A helical minibinder against carbon monoxide dehydrogenase

This site on bacterial carbon monoxide dehydrogenase poses a problem of shape. It consists largely of methionines, branched aliphatic residues and glycine-rich loops, with few charges to orient a partner. A binder must cover an uneven, oily surface without stranding polar backbone groups away from water.

The target sequence is: MKIEGAHDIPAPRQKVWEAFLDPERLRQAIPGCEKLEALGNDEFRAVMKIGVAAIKGTFEGKVRLADQKAPDSYRLAVEGSGGPGFVRGDTMITLSDIEGGGTRVAYNADVQVGGLIAGVGQRMLGGVSKMMADQFFGRMSQLLQGQG

The starting binder, 68 residues in three helices, is: QRKRLISRERAEERISDLIDDVKANGHSPEEARILFEFFMSIFLAMGMSDEDYEEYKALFEEKLAALQ

Backbone model:
Amino acid sequence: MKIEGAHDIPAPRQKVWEAFLDPERLRQAIPGCEKLEALGNDEFRAVMKIGVAAIKGTFEGKVRLADQKAPDSYRLAVEGSGGPGFVRGDTMITLSDIEGGGTRVAYNADVQVGGLIAGVGQRMLGGVSKMMADQFFGRMSQLLQGQG
Amino acid sequence: QRKRLISRERAEERISDLIDDVKANGHSPEEARILFEFFMSIFLAMGMSDEDYEEYKALFEEKLAALQ
């Protein structure tokens, strides 16, 4: 499944780059992220709270940053697994300047899913993925602007 | 005045999409609930209220029962 989009963040490109590589800002921007623990070599272990009442647990995963060309682009390799299955993604992220100031962050992701999640159609997965991206970039933008 | 993470109308669309996938894949009711709760966990992590979750769970169970 391919997912792509772009978000405009009202901050200079260098500041956006630094925030996207800052583990604490990433943890705060990822919905439900309890822990983002550095493993070295630009790898992180992510622990996500999942479940309500009947299906409580955690969804664990790894995140790796690769092919960094600061402050222009990098690749983001993610994988995660839990009770309903697994998710694997490989994303190219590109930052560019916007006329009048600010940064456009474009992403192009290739996502694979397995287990029960694999039976879910692209419409549902695409819709949820877009909502998560919107939340992530919205939170990141707020963190860069110091909003409460 | 309560702000919703997703509107009831959009949530109903998401639930209907999930039910269609359940039909197409022949999932059991238990498997359908696992999938529903997985996606609800994501929305709760993004800020969905417990009240909205209970409302959408009731809607999901209604549609799931209609498949039987």

All structures and changes in binding described here are predictions of a computational model, not experimental observations. Each mutant is built on, and compared with, the best design so far, called the parent. Mutations are always in the binder.

The first mutant carries F39V and F43W in helix 2. F39 lies against target V120, M124, L125 and V128, and F43 against V128 and M131. Predicted binding is reduced, and the parent stays. The mutant cannot be placed reliably on the target. Shrinking one side chain while enlarging its neighbour may spoil the fit of their shared face.

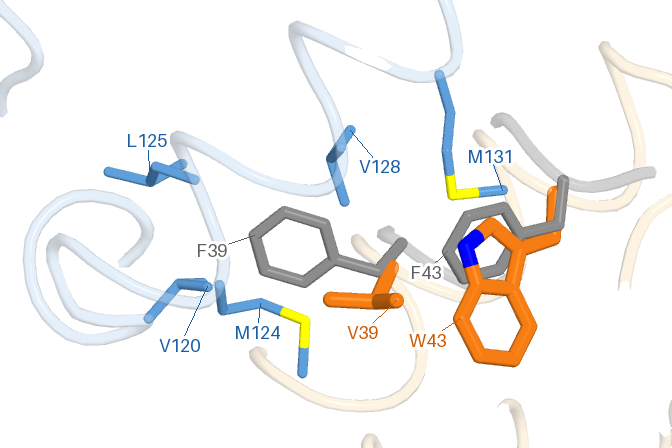
F39V and F43W near target V120, M124, V128 and M131, with old side chains gray, new ones orange and target residues blue. Here and below, any dashes link polar atoms that lie close in one sampled model; the text follows the consensus of the predictions, so the two can differ.

Next come D21L, H27I and L44V. D21, in helix 1, touches target V120 and hydrogen-bonds to the G121 backbone; loop residue H27 grazes target L116 and G119; L44 meets target V52. The mutant comes out behind in the prediction. The new residues make marginal contact at best, and both the D21 bond and one from binder N25 to target G119 vanish. Leucine cannot accept a hydrogen bond through its side chain, which probably loosens this edge.

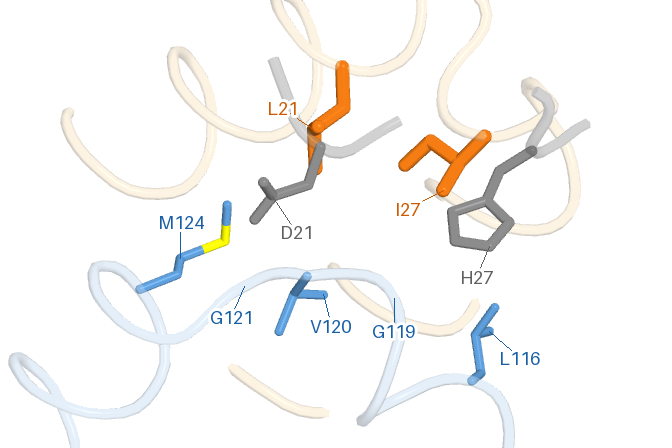
D21L and H27I beside target L116, G119, V120 and G121.

R10G in helix 1, with D50Y and K57R in helix 3, alters residues that have no lasting contact with the target. Predicted binding is improved, and this mutant becomes the parent. Y50 now rests on target V52, while R57 brushes target A53. A ring covering valine plausibly extends the nonpolar interface, although no mutation is tested alone.

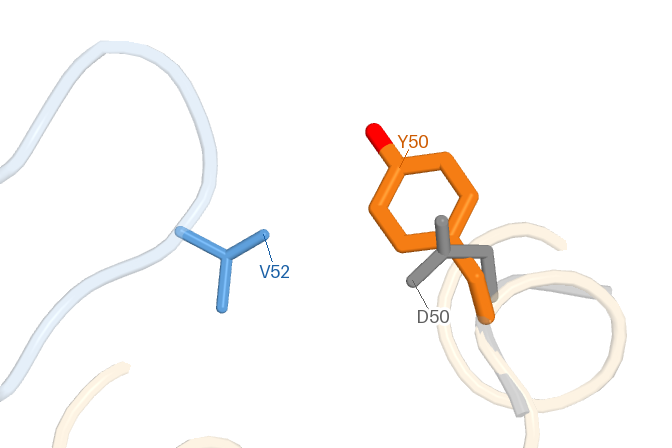
D50Y beside target V52.

Another mutant combines R14M, E31L and Y50T. R14, in helix 1, skims target M124 and M131; E31, in helix 2, leans on target L116; Y50 covers target V52. The predicted effect is negative. M14 and L31 meet M124 and L116 respectively, but T50 loses V52, and binder N25 loses its hydrogen bond. Threonine may be too short to replace the ring.

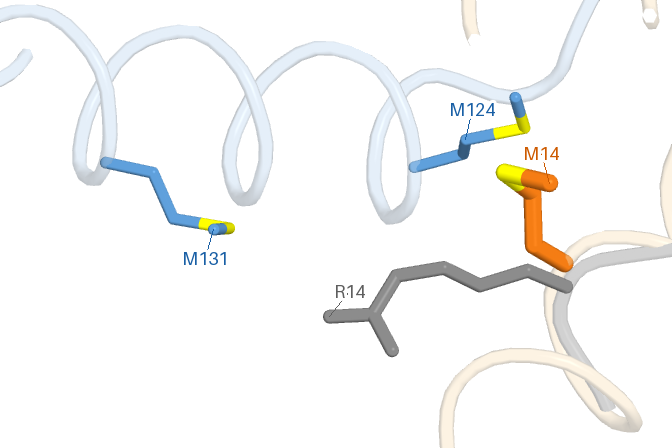
R14M near target M124 and M131.

H27V, L35V, F39L and I42W rework the loop and helix 2. H27 grazes target L116, L35 contacts target L116, I117 and V120, F39 spans its aliphatic patch, and I42 meets target V128 and M132. The result is expected to be a weaker binder. V27 reaches target V120 and W42 reaches target M48, but V35 gives up I117 and L39 keeps only M124. Polar links to target R123 and G121 also go, suggesting that the reshaped face sits differently.

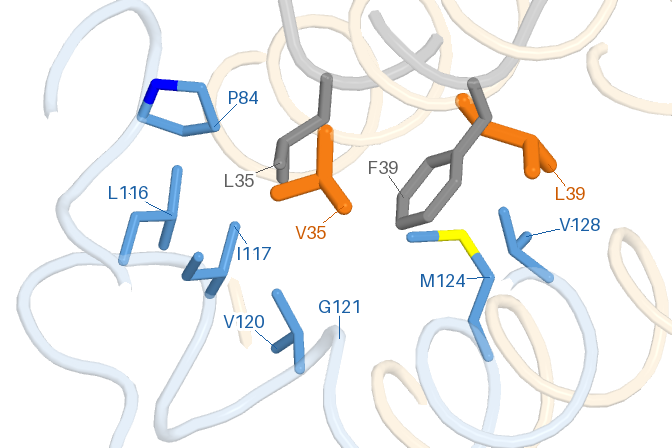
L35V and F39L among target L116, I117, V120, M124 and V128.

L5W, N25R and M46F follow. L5, in the N-terminal loop, touches target M131, and N25 bonds to the target G119 backbone. M46, in helix 2, nestles among target P31, M131, M132 and Q135. The set is predicted to impair binding. W5 adds contact with Q135, but R25 loses the hydrogen bond, and F46 loses M131 and a backbone bond to Q135. Short asparagine and flexible methionine probably fit these places better.

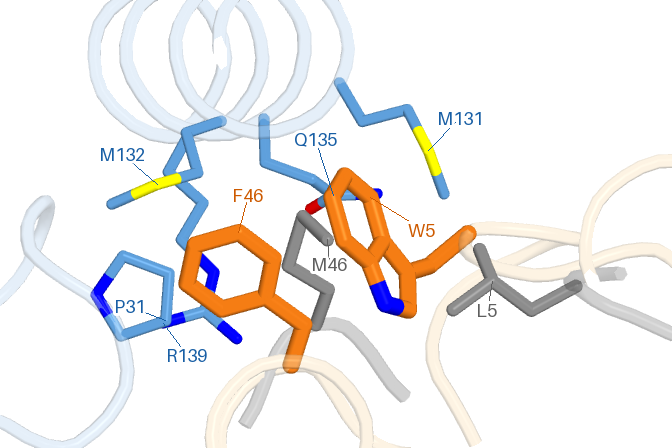
M46F and L5W near target P31, M131, M132 and Q135.

Q1E, E13Q, H27F and A32G change peripheral residues: E13 brushes target R123, H27 brushes target L116, and the others make no persistent contact. This mutant comes out ahead in the prediction, and all four mutations are kept. Only F27 engages the target steadily, lying over L116 and G119. Its nonpolar ring may suit leucine and the open surface at glycine, though its contribution is not isolated.

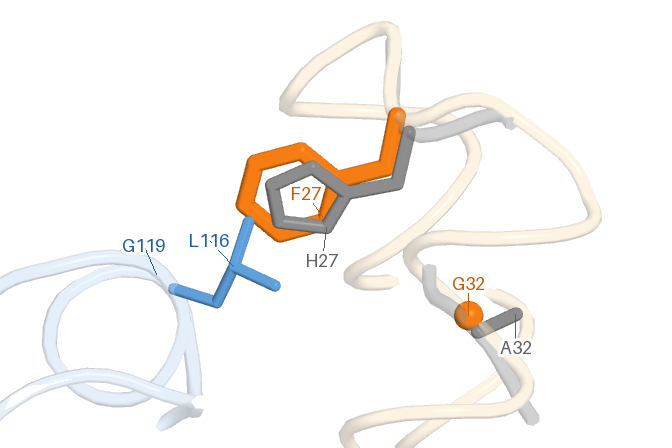
H27F and A32G with target L116 and G119.

D21F and I34V replace the aspartate that bonds to target G121 and a helix 2 isoleucine lying on target P84 and L116. Predicted binding is sharply reduced. V34 retains both partners and adds target I55, whereas F21 only skims target G119 and V120, and binder F27 slips off G119. As with leucine at position 21, the missing hydrogen bond is a likely cost.

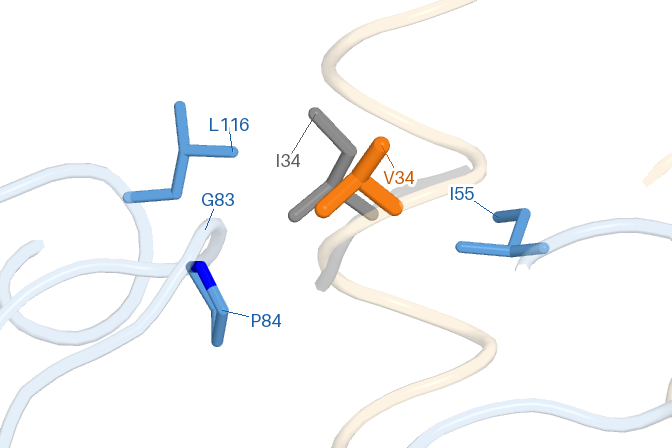
I34V among target I55, P84 and L116.

The next mutant has L5Q, F43Y and A45I. L5 and F43 share target M131, F43 also touches target V128, and A45 sits on target P31 with its backbone bonded to target R139. The predicted effect is strongly negative. Packing partners are unchanged, but the R139 bond disappears. Bulk at position 45 may displace the backbone, and the added polar groups may be unwelcome beside methionine.

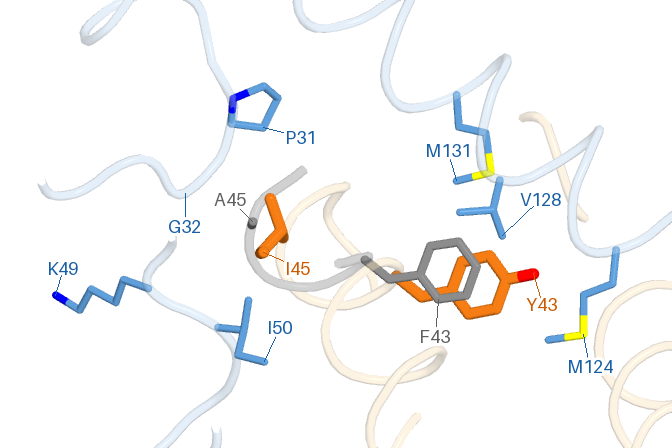
A45I and F43Y near target P31, V128 and M131.

L5V and R14K alter the leucine on target M131 and the arginine on target M124. Predicted binding is essentially unchanged, and the parent is retained. V5 only grazes target M131 and Q135, while K14 keeps M124. The hydrocarbon stem of lysine can apparently stand in for that of arginine.

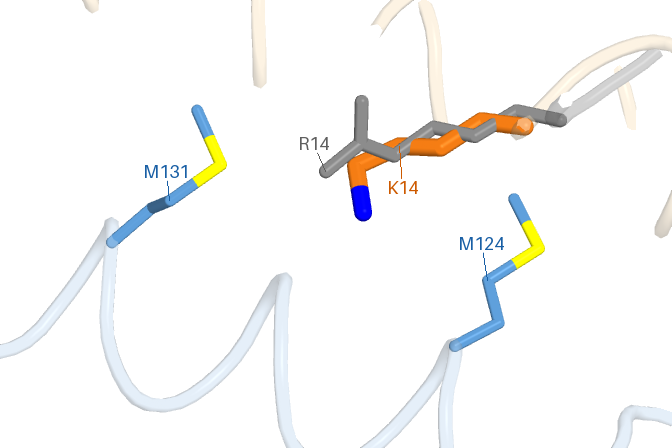
R14K near target M124 and M131.

D17Q and L35F affect a helix 1 salt bridge to target R123 and the leucine seated against target L116, I117 and V120. The mutant falls far behind in the prediction, with no dependable bound arrangement. Loss of the charge pair, crowding by the ring, or both could be responsible.

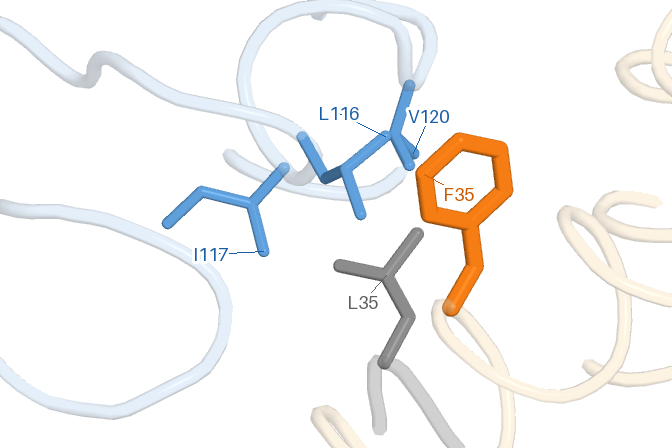
L35F beside target L116, I117 and V120.

R14F, D17K, N25S and F27D run along helix 1 into the loop. R14 touches target M124, D17 pairs with target R123, N25 bonds to target G119, and F27 covers target L116 and G119. Predicted binding is reduced. F14 and K17 both contact M124, but K17 puts a positive charge near R123, and S25 and D27 scarcely reach the target. Repulsion and a weaker hold on the glycine-rich stretch are plausible causes.

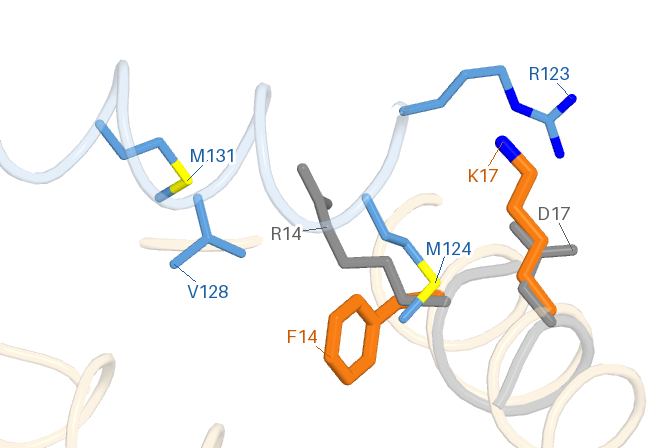
R14F and D17K near target R123 and M124.

E31W and M46D replace the glutamate on target L116 and the methionine among target P31, M131, M132 and Q135. The mutant is expected to be a much weaker binder. Its position on the target is uncertain, so no contacts can be assigned. Burying aspartate among methionines would probably be costly, and tryptophan may add strain.

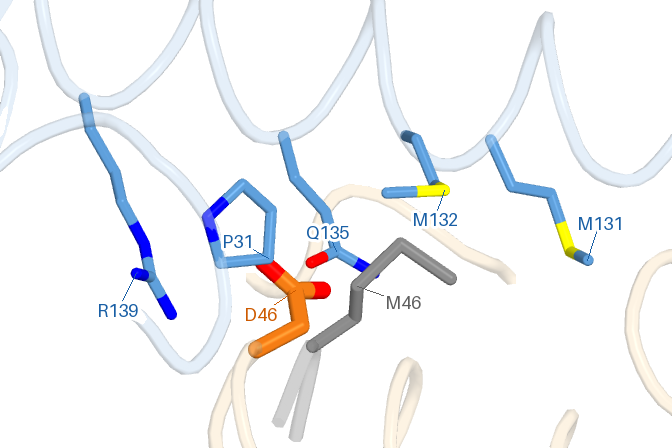
M46D among target P31, M131, M132 and Q135.

F38V, S41Y and I42M change the middle of helix 2. F38 contacts target I50, F59, P84 and I117, S41 bonds to the target G51 backbone, and I42 meets target V128 and M132. Together they are predicted to impair binding severely. V38 keeps only P84, and M42 only M132. Y41 finds new hydrogen bonds to the backbone of target G32 and K49, but these seemingly cannot repay the lost central packing.

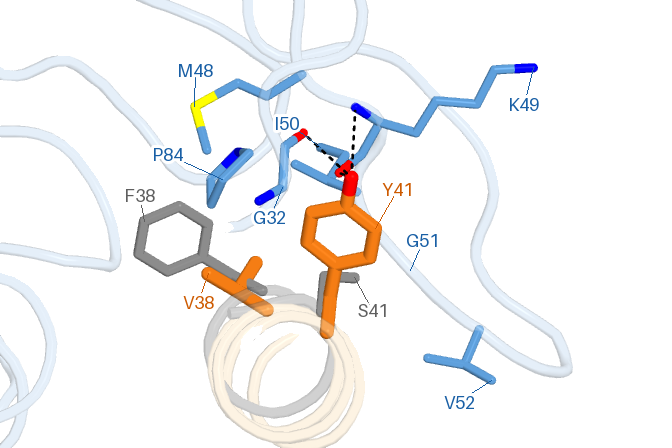
S41Y and F38V near target G32, K49, I50, G51 and P84.

G10T and R14Y both lie in helix 1, where G10 has no stable target partner and R14 rests on target M124. The predicted effect is positive, and both pass into the parent. Y14 keeps M124, T10 stays off the interface, and binder Q13 now meets target R123. These contacts explain little. Replacing glycine may steady the helix, or tyrosine may cover methionine better.

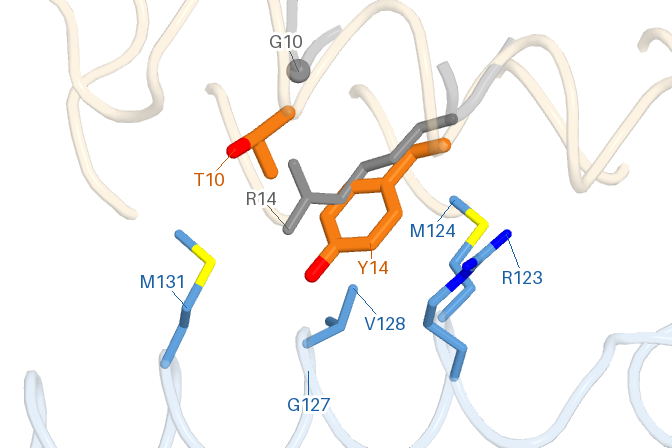
R14Y and G10T near target R123, M124 and M131.

L18M and E31L change a helix 1 leucine that grazes target V120 and the glutamate on target L116. Predicted binding is greatly reduced. M18 gains target M124 and L31 keeps L116, yet binder D21 and F27 lose target G119, and binder I34 loses L116. The mutations may unsettle their neighbours. E31L has now accompanied two setbacks, though never alone.

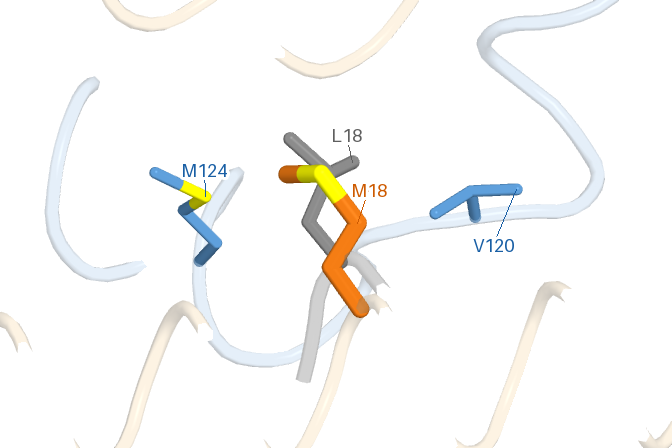
L18M beside target V120 and M124.

I34W, E37R and F39N all fall on helix 2. I34 touches target P84 and L116, E37 touches target I55, and F39 covers target V120, M124, L125 and V128. The mutant comes out far behind in the prediction and yields no trustworthy complex. A small amide seems ill suited to that oily patch, but the two larger replacements could also interfere.

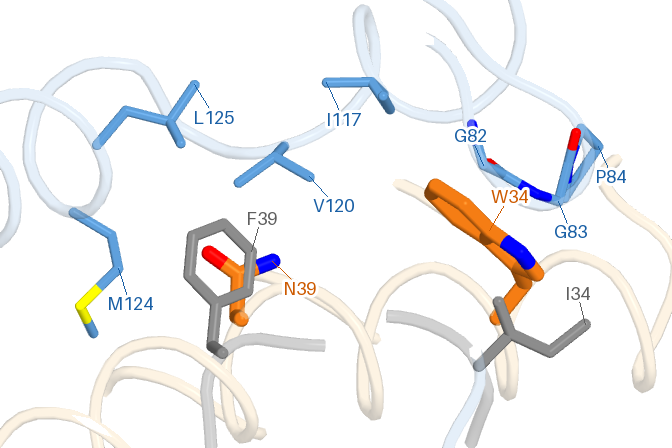
I34W and F39N near target P84, V120, M124 and L125.

D21T, N25T, F39L and M46Y replace the residues bonded to target G121 and G119, the ring spanning the aliphatic patch, and the methionine beside target P31. The combination is predicted to impair binding, so the parent stays. Y46 keeps the packing partners but loses the backbone bond to target Q135. T21 bonds to G119 instead of G121, T25 makes no bond, and L39 again reaches only target M124, suggesting that leucine lacks the necessary span.

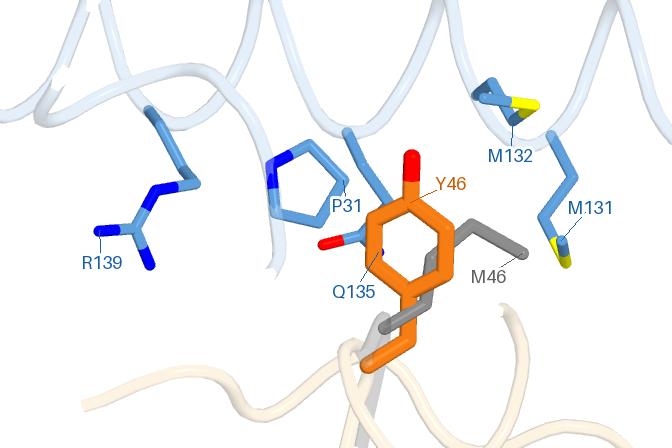
M46Y among target P31, M131, M132 and Q135.

The best design is therefore the mutant that introduces G10T and R14Y. It differs from the start by Q1E, R10T, E13Q, R14Y, H27F, A32G, D50Y and K57R, has a confidently modelled interface, and is expected to be a much stronger binder.

Its sequence is: ERKRLISRETAEQYISDLIDDVKANGFSPEEGRILFEFFMSIFLAMGMSYEDYEEYRALFEEKLAALQ

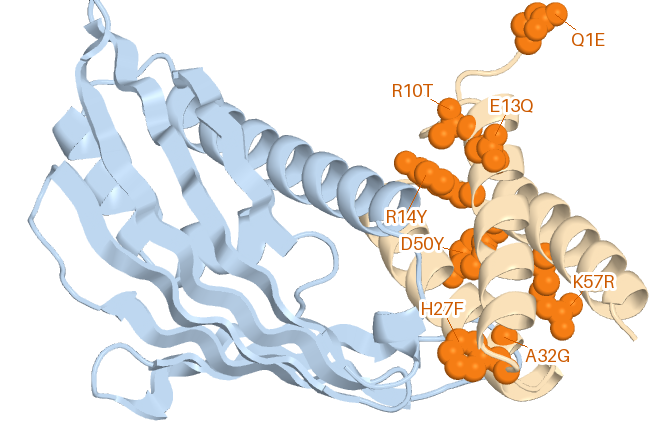
The final complex, with the target pale blue, the binder pale orange and side chains that differ from the start as orange spheres.

The predictions favor a closely fitted hydrophobic face on binder helix 2: phenylalanines at 38, 39 and 43, aliphatic residues at 34, 35 and 42, a small residue at 45 and flexible methionine at 46. Short polar side chains border it, with D17 pairing with target R123, and D21, N25 and S41 bonding to the backbone of target glycines. Improved designs leave this core intact and add aromatic rings at the rim, at positions 14, 27 and 50, against target M124, L116 and V52 respectively.

Because the mutations come in groups, these assignments remain inferences. With that caution, the predictions argue against shrinking, enlarging or adding polarity to the core, placing positive charge beside target R123, and trading backbone hydrogen bonds for extra hydrophobic bulk.